# Shaping a helical minibinder against a bacterial protein-tyrosine-phosphatase

The target is a bacterial protein-tyrosine-phosphatase, an enzyme of the kind that removes phosphate from phosphotyrosine. The site of interest consists mainly of one helix and the loops beyond it.

Target sequence: MIKILFLCHGNICRSPMTEFVMKDMVKKAGLAQEFQIESAATSTEEIGNPVYPPARRKLAEHGIDCSGKTAWQLQNSDYDKYDLLIGMDHANIRSMYQICGGDFADKMHLLMDFTSRPGEVADPWYTGDFDATWRDVMEGCQGLLDDLLKKRGVI

Starting binder, 83 residues: MAFLDIMLELGAELGDDLDDPQTYNEYQTLIDEAVELDYLLQNYERGEISDEEFERRLRKFERRVREFERRVRERERRRREQQ

Backbone model:
């Protein structure tokens, strides 16, 4: 069982899109029982709120349902509950360090670090560009899955 | 913040090199690592991390900074050759 927590600032756009894309991707690969996939916020701003409607619509365009997801905030105790904590941008990583007190087991990474174009997933709340977010999330999740399967010797 | 301050001084020296997106992202990654190393230093000073583990993390960070500086110089050299 590989336990993954995706993080963004509010947990209403980037990290829930990543959570549900990754869930769909592992399901289609026949690996759903090998993964525990969740997402959370680094802030308190959106706690309890559902996935932001443009993000939900983008997922629905690709046949992915996110019903029931609500935002919650990363806690210090979550560091030990997951194998990987994956942020969308450098601000997320710095907040994760602050909340968890560091990264002693090397669990914290940027999503796009698993791709051939390391960098950040821009916040669509400000850009308005959910197509770019979709493309980054798809590429990041595929890169992450490929990396995890290679390390486990599955591929 | 000892390691963060060192990296902020490096950023000031980089100047226009940070206009390059690849250089900017690599620098920000090192800033993240400096922040984490400052947290590790606090734990080390409390005796929660061995000398050997802290030295290992410090040497890794120092190597990554040197490699970054080399890449930045190489990118600057290539830019001049294209002019």
């Amino acid at each position: 069982m590989i336990k993954i927590l995706f993080l963004c600032h509010g947990n209403i756009c980037r990290s829930p899109m990543t959570e549900f894309v990754m869930k769909d991707m592992v399901k289609k690969a026949g690996l759903a029982q090998e993964f525990q996939i969740e997402s959370a916020a680094t802030s308190t701003e959106e706690i309890g709120n559902p996935v932001y409607p443009p993000a939900r619509r983008k997922l629905a365009e690709h046949g992915i349902d996110c019903s029931g997801k609500t935002a919650w905030q990363l806690q210090n105790s979550d560091y030990d509950k997951y194998d990987l904590l994956i942020g969308m941008d450098h601000a997320n990583i710095r907040s994760m360090y602050q909340i968890c007190g560091g990264d002693f087991a090397d669990k914290m990474h940027l999503l796009m670090d698993f791709t051939s174009r390391p960098g950040e997933v821009a916040d669509p709340w400000y850009t308005g560009d959910f197509d770019a977010t979709w493309r980054d999330v798809m590429e990041g999740c595929q890169g992450l899955l490929d990396d995890l399967l290679k390390k486990r010797g599955v591929i | 913040m000892a390691f963060l301050d060192i990296m902020l001084e490096l950023g000031a020296e980089l100047g226009d090199d940070l206009d390059d997106p690849q250089t900017y992202n690599e620098y920000q990654t090192l800033i993240d690592e400096a922040v984490e190393l400052d947290y590790l230093l606090q734990n080390y000073e409390r005796g929660e991390i061995s000398d050997e583990e802290f030295e290992r993390r410090l040497r890794k960070f120092e190597r990554r900074v040197r490699e970054f500086e080399r890449r930045v110089r190489e990118r600057e050299r290539r830019r001049r050759e294209q002019q």

On the target, the helix presents H90, I93, R94, Y97 and Q98. It leads into a loop containing G101, G102, D103, F104 and D106, while L110, S116, P118 and G119 complete the site. The binder positions discussed lie on its helices 2 and 3, and every residue numbered 90 or above belongs to the target.

All structures here are modelled, and each effect on binding is a computed judgment of the predicted interface, with nothing measured. Every trial modifies the running best and is compared with it. At first that is the starting binder, which cannot be placed on the target with any confidence.

## Helix 2 and the target helix

Trial 1 makes Q28D+D32Q on binder helix 2, moving a negative charge by about one helical turn. With no dependable starting pose, neither original residue has contacts to describe. The variant ranks lower and is set aside. Its placement is also unresolved, so there is no structural explanation and no way to divide the loss between the substitutions.

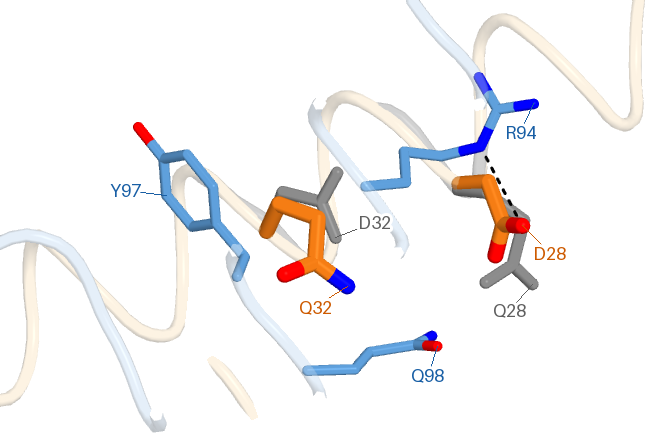
Q28D+D32Q near target R94, Y97 and Q98, with the old binder laid onto the new pose; old side chains are gray, new ones orange and target residues blue. Only one of the repeated predictions is pictured each time, with dashes for its possible hydrogen bonds; some don't hold up in repeat predictions, and the text doesn't count them.

Trial 2 makes Y39V farther along helix 2, where the contacts of the original tyrosine are likewise unknown. Predicted affinity rises sharply, and this variant becomes the running best. The binder now has a defined pose, with V39 resting against target Q98 and G101, where the helix gives way to the loop. Glycine has no side chain, so a partner can approach its backbone closely. A compact valine probably suits that approach, whereas a tyrosine ring may hold the two proteins apart.

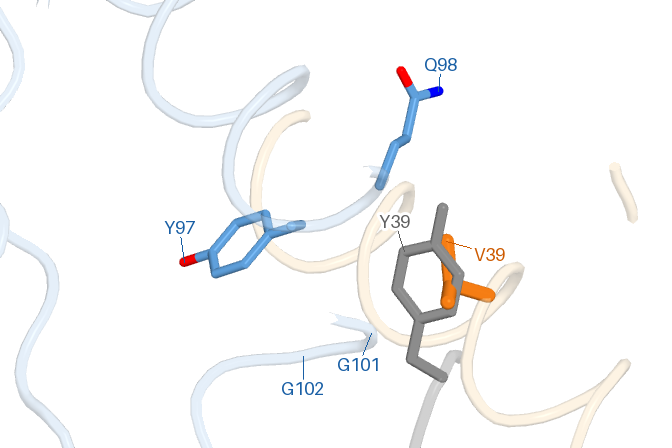
Y39V beside target Y97, Q98, G101 and G102.

## Helix 3 and the edges of the site

Trial 3 tests K60N on binder helix 3, where the lysine forms a salt bridge with target D106. The calculation strongly disfavors the change, and the variant no longer docks convincingly. Asparagine is shorter and neutral, so it cannot reproduce the charge pair. A likely reading is that the binder, with its other residues as they stand here, depends on that link to the acidic loop.

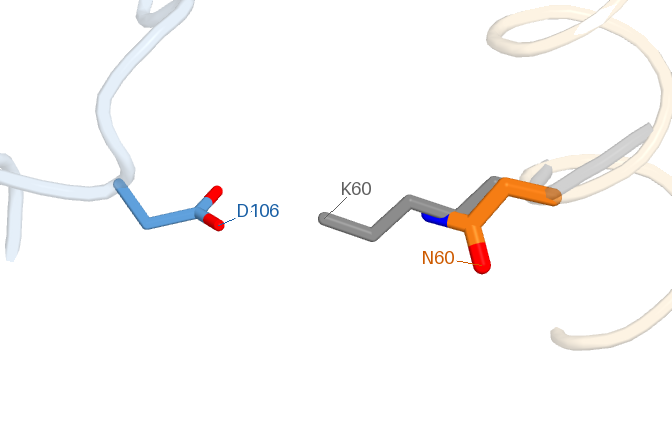
K60N near target D106, with the variant overlaid on the earlier design's pose.

Trial 4 introduces T29D on helix 2, replacing a threonine that only grazes target H90. This design is predicted to bind far more weakly, and its position on the target becomes uncertain. Losing so faint a contact hardly explains that. The added charge may be unwelcome on an already acidic binder helix, or aspartate, a poor helix former, may disturb the local structure.

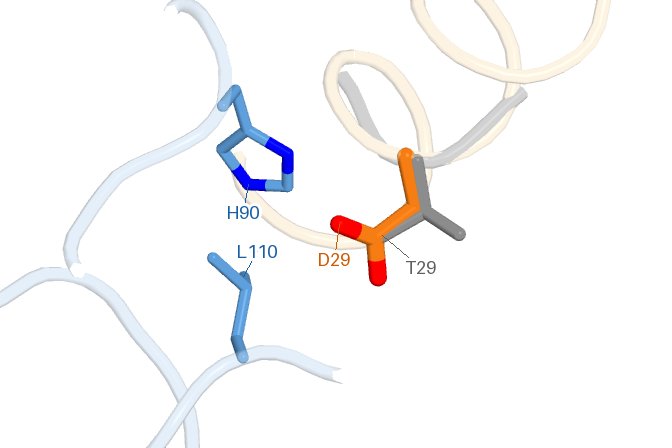
T29D near target H90 and L110, shown in the earlier design's pose.

In trial 5 the substitution is E76M, toward the end of helix 3, where the glutamate makes no lasting contact with the target. The ranking is essentially unchanged, and the running best keeps E76. Methionine finds no steady partner either, which suggests that this position is too far from the site for its chemistry to matter much.

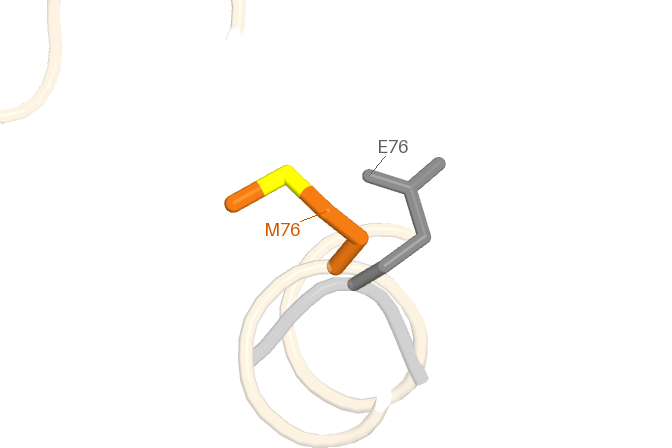
E76M on the binder, with no target residue close enough to be drawn.

Trial 6 combines the two helix 3 changes as K60N+E76M, replacing both the lysine paired with target D106 and the glutamate outside the interface. Predicted affinity falls steeply, and no reliable pose remains. The single substitutions make this easy to interpret: K60N alone is very costly in this background and E76M alone is neutral. The loss probably comes from position 60, with the methionine offering no rescue.

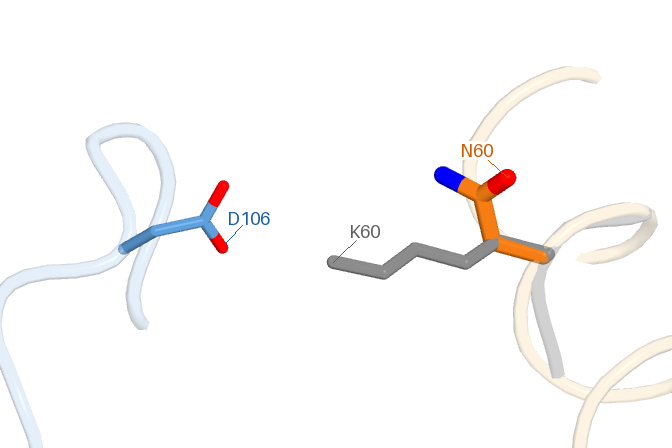
K60N from the double variant, overlaid on the earlier design's pose near target D106.

## Facing target H90, R94 and Y97

Trial 7 makes N25Y+T29N on helix 2. Binder N25 hydrogen bonds to target H90, and T29 brushes the same histidine. The pair ranks far lower, with no trustworthy placement. A bulky tyrosine is unlikely to reproduce the hydrogen bond of a short amide, although the change at position 29 could contribute as well.

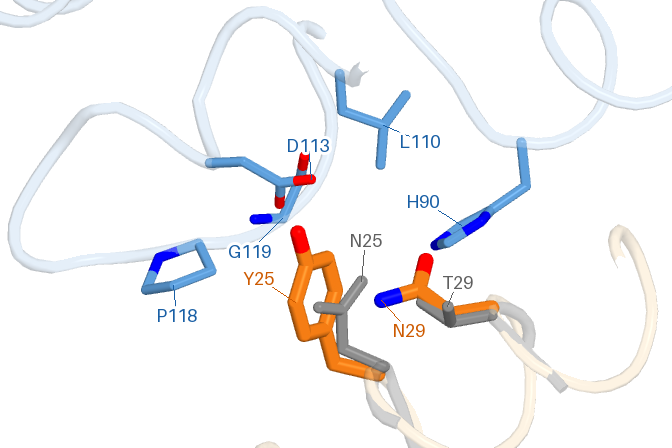
N25Y+T29N in the earlier design's pose, with target H90, L110, D113, P118 and G119.

Trial 8 exchanges two neighboring acids for hydrophobic residues, D32L+E33W. Binder D32 hydrogen bonds to target H90, forms a salt bridge with R94, and lies against both of them and I93. E33 has only a glancing contact with Y97. The variant is heavily disfavored by the calculation and loses its defined pose. Leucine is close to aspartate in size, but its side chain offers neither charge nor hydrogen bonding. That makes D32L the likelier cause, though the effect of the tryptophan is not separated out.

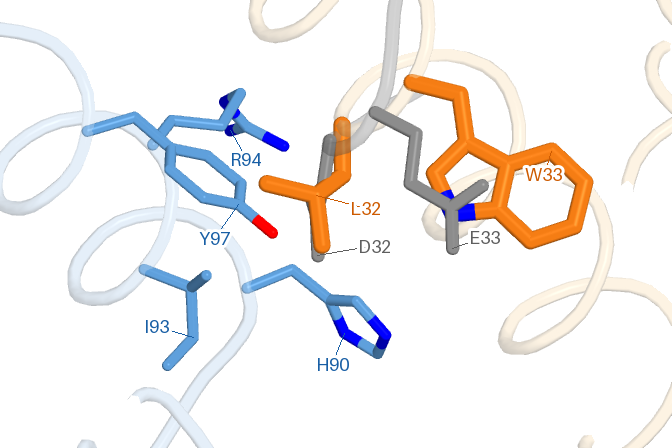
D32L+E33W with target H90, I93, R94 and Y97.

Trial 9 takes Q28D by itself. The binder glutamine leans on target H90 and hydrogen bonds to R94. Predicted binding is much weaker, and the model cannot settle on a placement. An acid near an arginine looks attractive on paper, but aspartate is one carbon shorter than glutamine and may not reach the same partners. It would also sit one turn from binder D32, where like charges could repel.

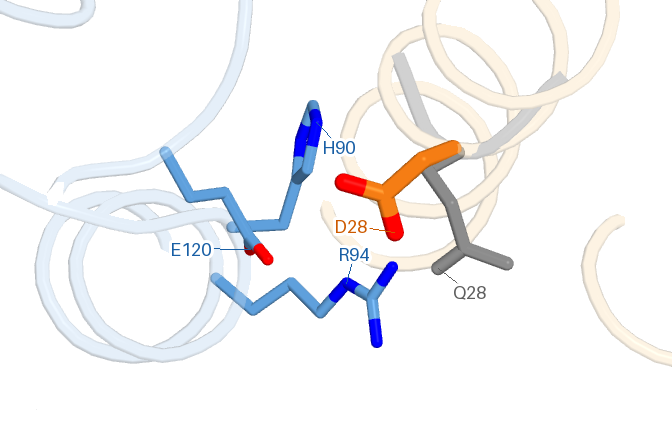
Q28D overlaid on the earlier design's pose, near target H90, R94 and E120.

Trial 10 pairs two peripheral helix 2 changes, E33D+N43L. Binder E33 just reaches target Y97, and N43 just reaches G101. This combination ranks lower and is not kept. D33 still skims Y97, L43 lightly meets G101 and F104, and binder R57 comes to rest on F104. These contacts do not account for the decline, and either substitution could be responsible. An added contact evidently does not guarantee a better prediction.

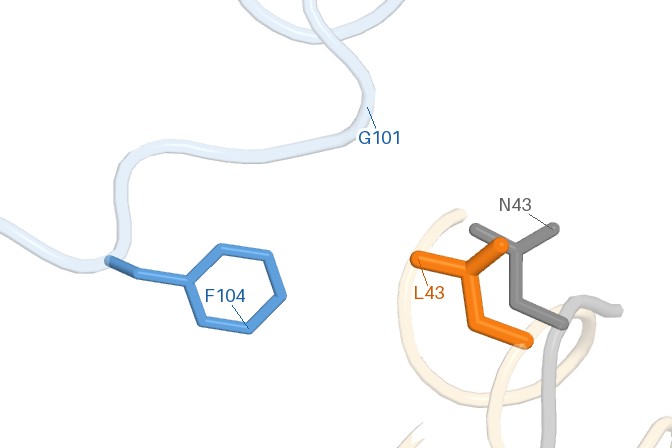
N43L beside target G101 and F104.

Trial 11 makes N25Q, lengthening by one methylene the binder amide that hydrogen bonds to target H90. The result is a large fall in predicted affinity, with the binding mode left undefined. Since the functional group is the same, geometry is the probable issue: asparagine seems to put its amide at a suitable distance from the histidine. A need for a short side chain would also fit the tyrosine variant in trial 7.

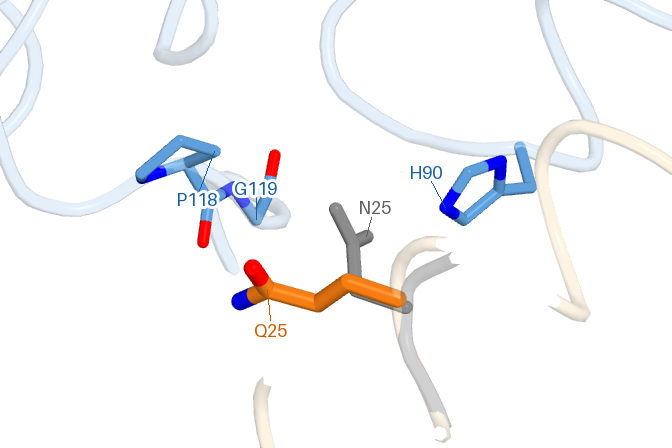
N25Q near target H90, P118 and G119, shown in the earlier design's pose.

Trial 12 makes E33Y, replacing the binder glutamate that grazes target Y97. The design is predicted to bind much more tightly and becomes the running best, now carrying E33Y+Y39V. The tyrosine itself still makes only slight contact with Y97, and the differences appear elsewhere. Binder N25 now meets target G119, R57 lies against F104, and R64 hydrogen bonds to the backbone of D103, while V35 loses its contact with Q98.

Aromatic stacking is therefore a poor explanation. More plausibly, removing a negative charge lets the binder settle better against a site that includes an acidic loop. The aspartate in trial 10 keeps that charge, and any benefit from the tryptophan in trial 8 could be masked by the loss of D32.

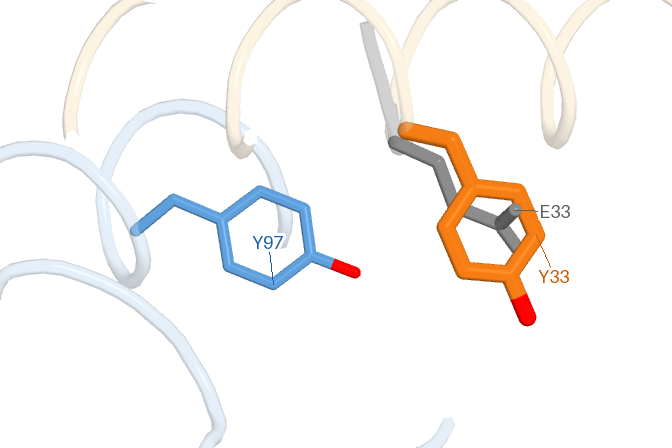
E33Y next to target Y97.

## Around the target loop from G101 to D106

Trial 13 shortens a helix 2 acid with E36D. The glutamate lies along target Y97 and G102 and hydrogen bonds to the backbone of D103. The variant ranks far below the running best and cannot be docked with confidence. Charge is preserved, so reach is the likely difference. A backbone partner has little freedom to move toward a shorter side chain, and aspartate also offers less surface to lay against Y97.

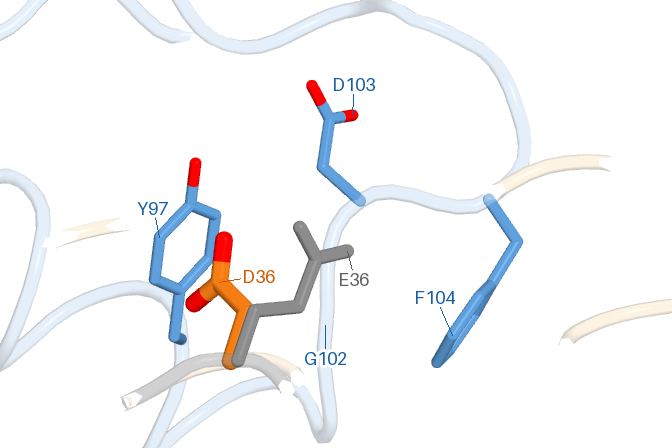
E36D overlaid on the earlier design's pose, with target Y97, G102, D103 and F104.

Trial 14 puts R64Y into helix 3. This arginine sits against target D103 and D106, forms salt bridges with both, and hydrogen bonds to Y97 and the D103 backbone. Computed affinity drops sharply, and a clear pose is lost. Arginine combines a long, flexible stem with a positive group that donates hydrogen bonds in several directions, a good match for a loop with closely spaced aspartates. A rigid, neutral tyrosine presumably cannot take over that role.

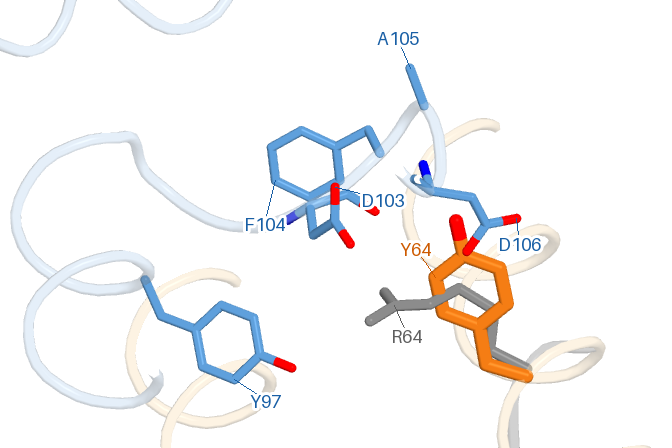
R64Y in the earlier design's pose, with target Y97, D103, F104, A105 and D106.

Trial 15 changes both helices with V35I+K60N. In the running best, binder V35 rests on target R94, while K60 now only brushes F104 and is no longer paired with D106. The calculation favors the variant, and both substitutions are carried forward. I35 keeps the contact with R94, and N60 fits against F104 and hydrogen bonds to its backbone. Binder R63 also gains a salt bridge with D106.

The contrast with trials 3 and 6 probably comes from context. There, K60N removes a salt bridge. Here the lysine has none to lose, and arginines attend to D106, leaving asparagine free to engage the backbone. The larger isoleucine may also cover the hydrocarbon stem of R94 better. Neither substitution is tested alone in this background, so the gain belongs to the pair.

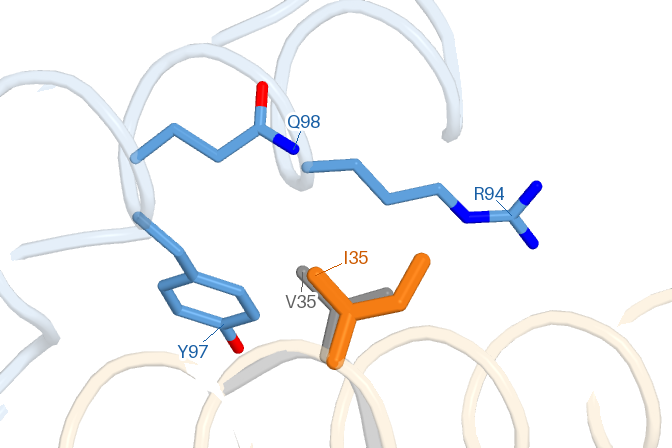
V35I with target R94, Y97 and Q98.

## Along the binding face of helix 2

Trial 16 makes Q28W. At this stage binder Q28 contacts target H90 and hydrogen bonds to R94 through both its side chain and its backbone. The tryptophan variant is predicted to bind more weakly, so Q28 stays. W28 lies against H90 and R94, but the hydrogen bonds are gone, and binder I31 loses its contact with R94. The ring seems to trade specific polar interactions for bulk. Together with Q28D, this points to a preference for the length and neutral amide of glutamine.

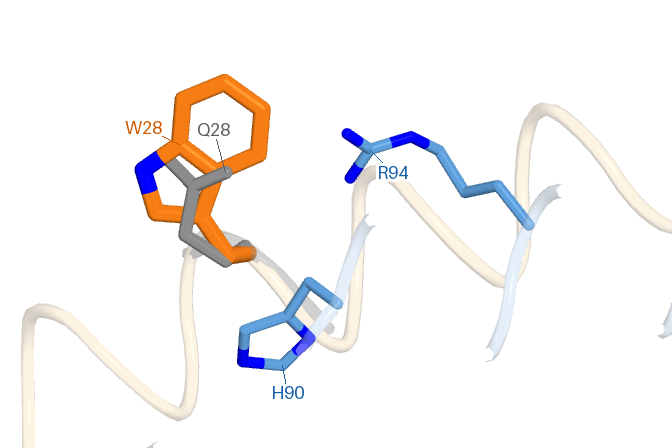
Q28W beside target H90 and R94.

Trial 17 makes N25L+E36Y. Binder N25 hydrogen bonds to target H90 and touches G119, while E36 runs past Y97 and G102 to bond with the D103 backbone. The design ranks much lower, and its pose becomes unreliable. Leucine has no side-chain hydrogen bonding, and tyrosine differs from glutamate in both shape and charge. Each position is sensitive even to a conservative substitution, so either change, or both, could explain the loss.

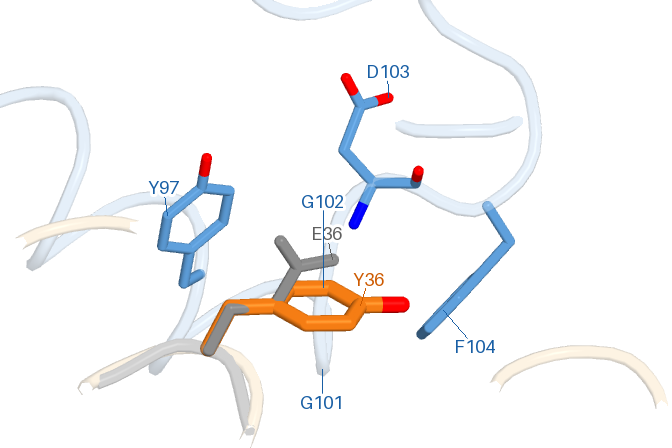
E36Y overlaid on the earlier design's pose, with target Y97, G101, G102, D103 and F104.

Trial 18 tests V39N, placing a polar residue of similar size where valine meets target Q98 and G101. It is strongly disfavored by the calculation. N39 makes only faint contact with Y97 and Q98. Elsewhere, binder D32 gains a contact with Y97, and R64 loses its salt bridge with D106. Taken with trial 2, this suggests that position 39 needs to be both compact and nonpolar, and that a poor fit here can be felt as far away as helix 3.

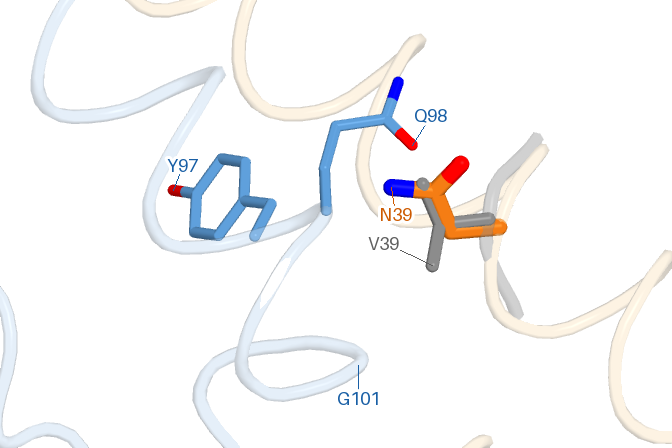
V39N near target Y97, Q98 and G101.

Trial 19 makes Y33M, exchanging the binder ring that skims target Y97 for a flexible, uncharged side chain. Predicted affinity stays about level, and the running best keeps Y33. M33 touches Y97 just as lightly, and binder N60 adds a hydrogen bond to the D103 backbone. An aromatic ring is apparently unnecessary here, which supports the idea that the gain in trial 12 comes mainly from removing the acid.

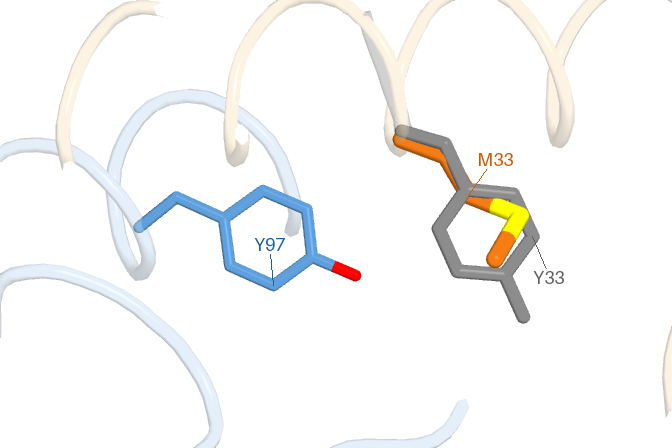
Y33M next to target Y97.

## The interface as a whole

The best design overall is the one from trial 15. It carries E33Y+V35I+Y39V+K60N, ranks far higher than the starting binder, and has a confidently predicted interface.

Final sequence: MAFLDIMLELGAELGDDLDDPQTYNEYQTLIDYAIELDVLLQNYERGEISDEEFERRLRNFERRVREFERRVRERERRRREQQ

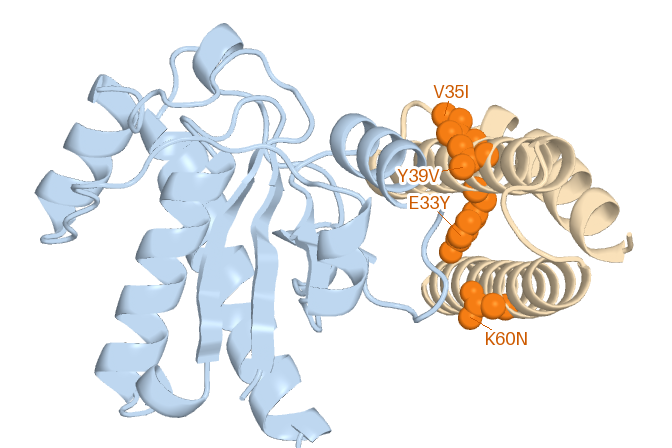
The whole final complex, with the target pale blue, the binder pale orange and the side chains that differ from the start as orange spheres.

Against the target helix, the predictions favor polar side chains of closely matched length on binder helix 2. N25 supplies a short amide for target H90, Q28 a longer amide for R94, and D32 a carboxylate that engages both. Binder I31 and I35 add aliphatic packing around R94. Where the target helix turns into the loop, the preference is for a full-length glutamate at binder position 36, reaching the D103 backbone, and a small hydrophobic residue at 39, fitting against Q98 and G101. Position 33 does best uncharged, with tyrosine and methionine about equal.

Against the acidic loop, the predictions favor positive charge on helix 3, with R64 engaging target D103 and D106 and R63 also pairing with D106. Binder R57 and N60 cover F104, although asparagine at 60 is favored only in the design that also has Y33 and I35.

The calculations argue against aspartate at binder positions 28 and 29, a large ring at 28, 39 or 64, a polar residue at 39, and even a one-carbon lengthening at 25 or shortening at 36. They also disfavor the variants that replace a residue while it holds a salt bridge, so check what a side chain does in the current design before changing it.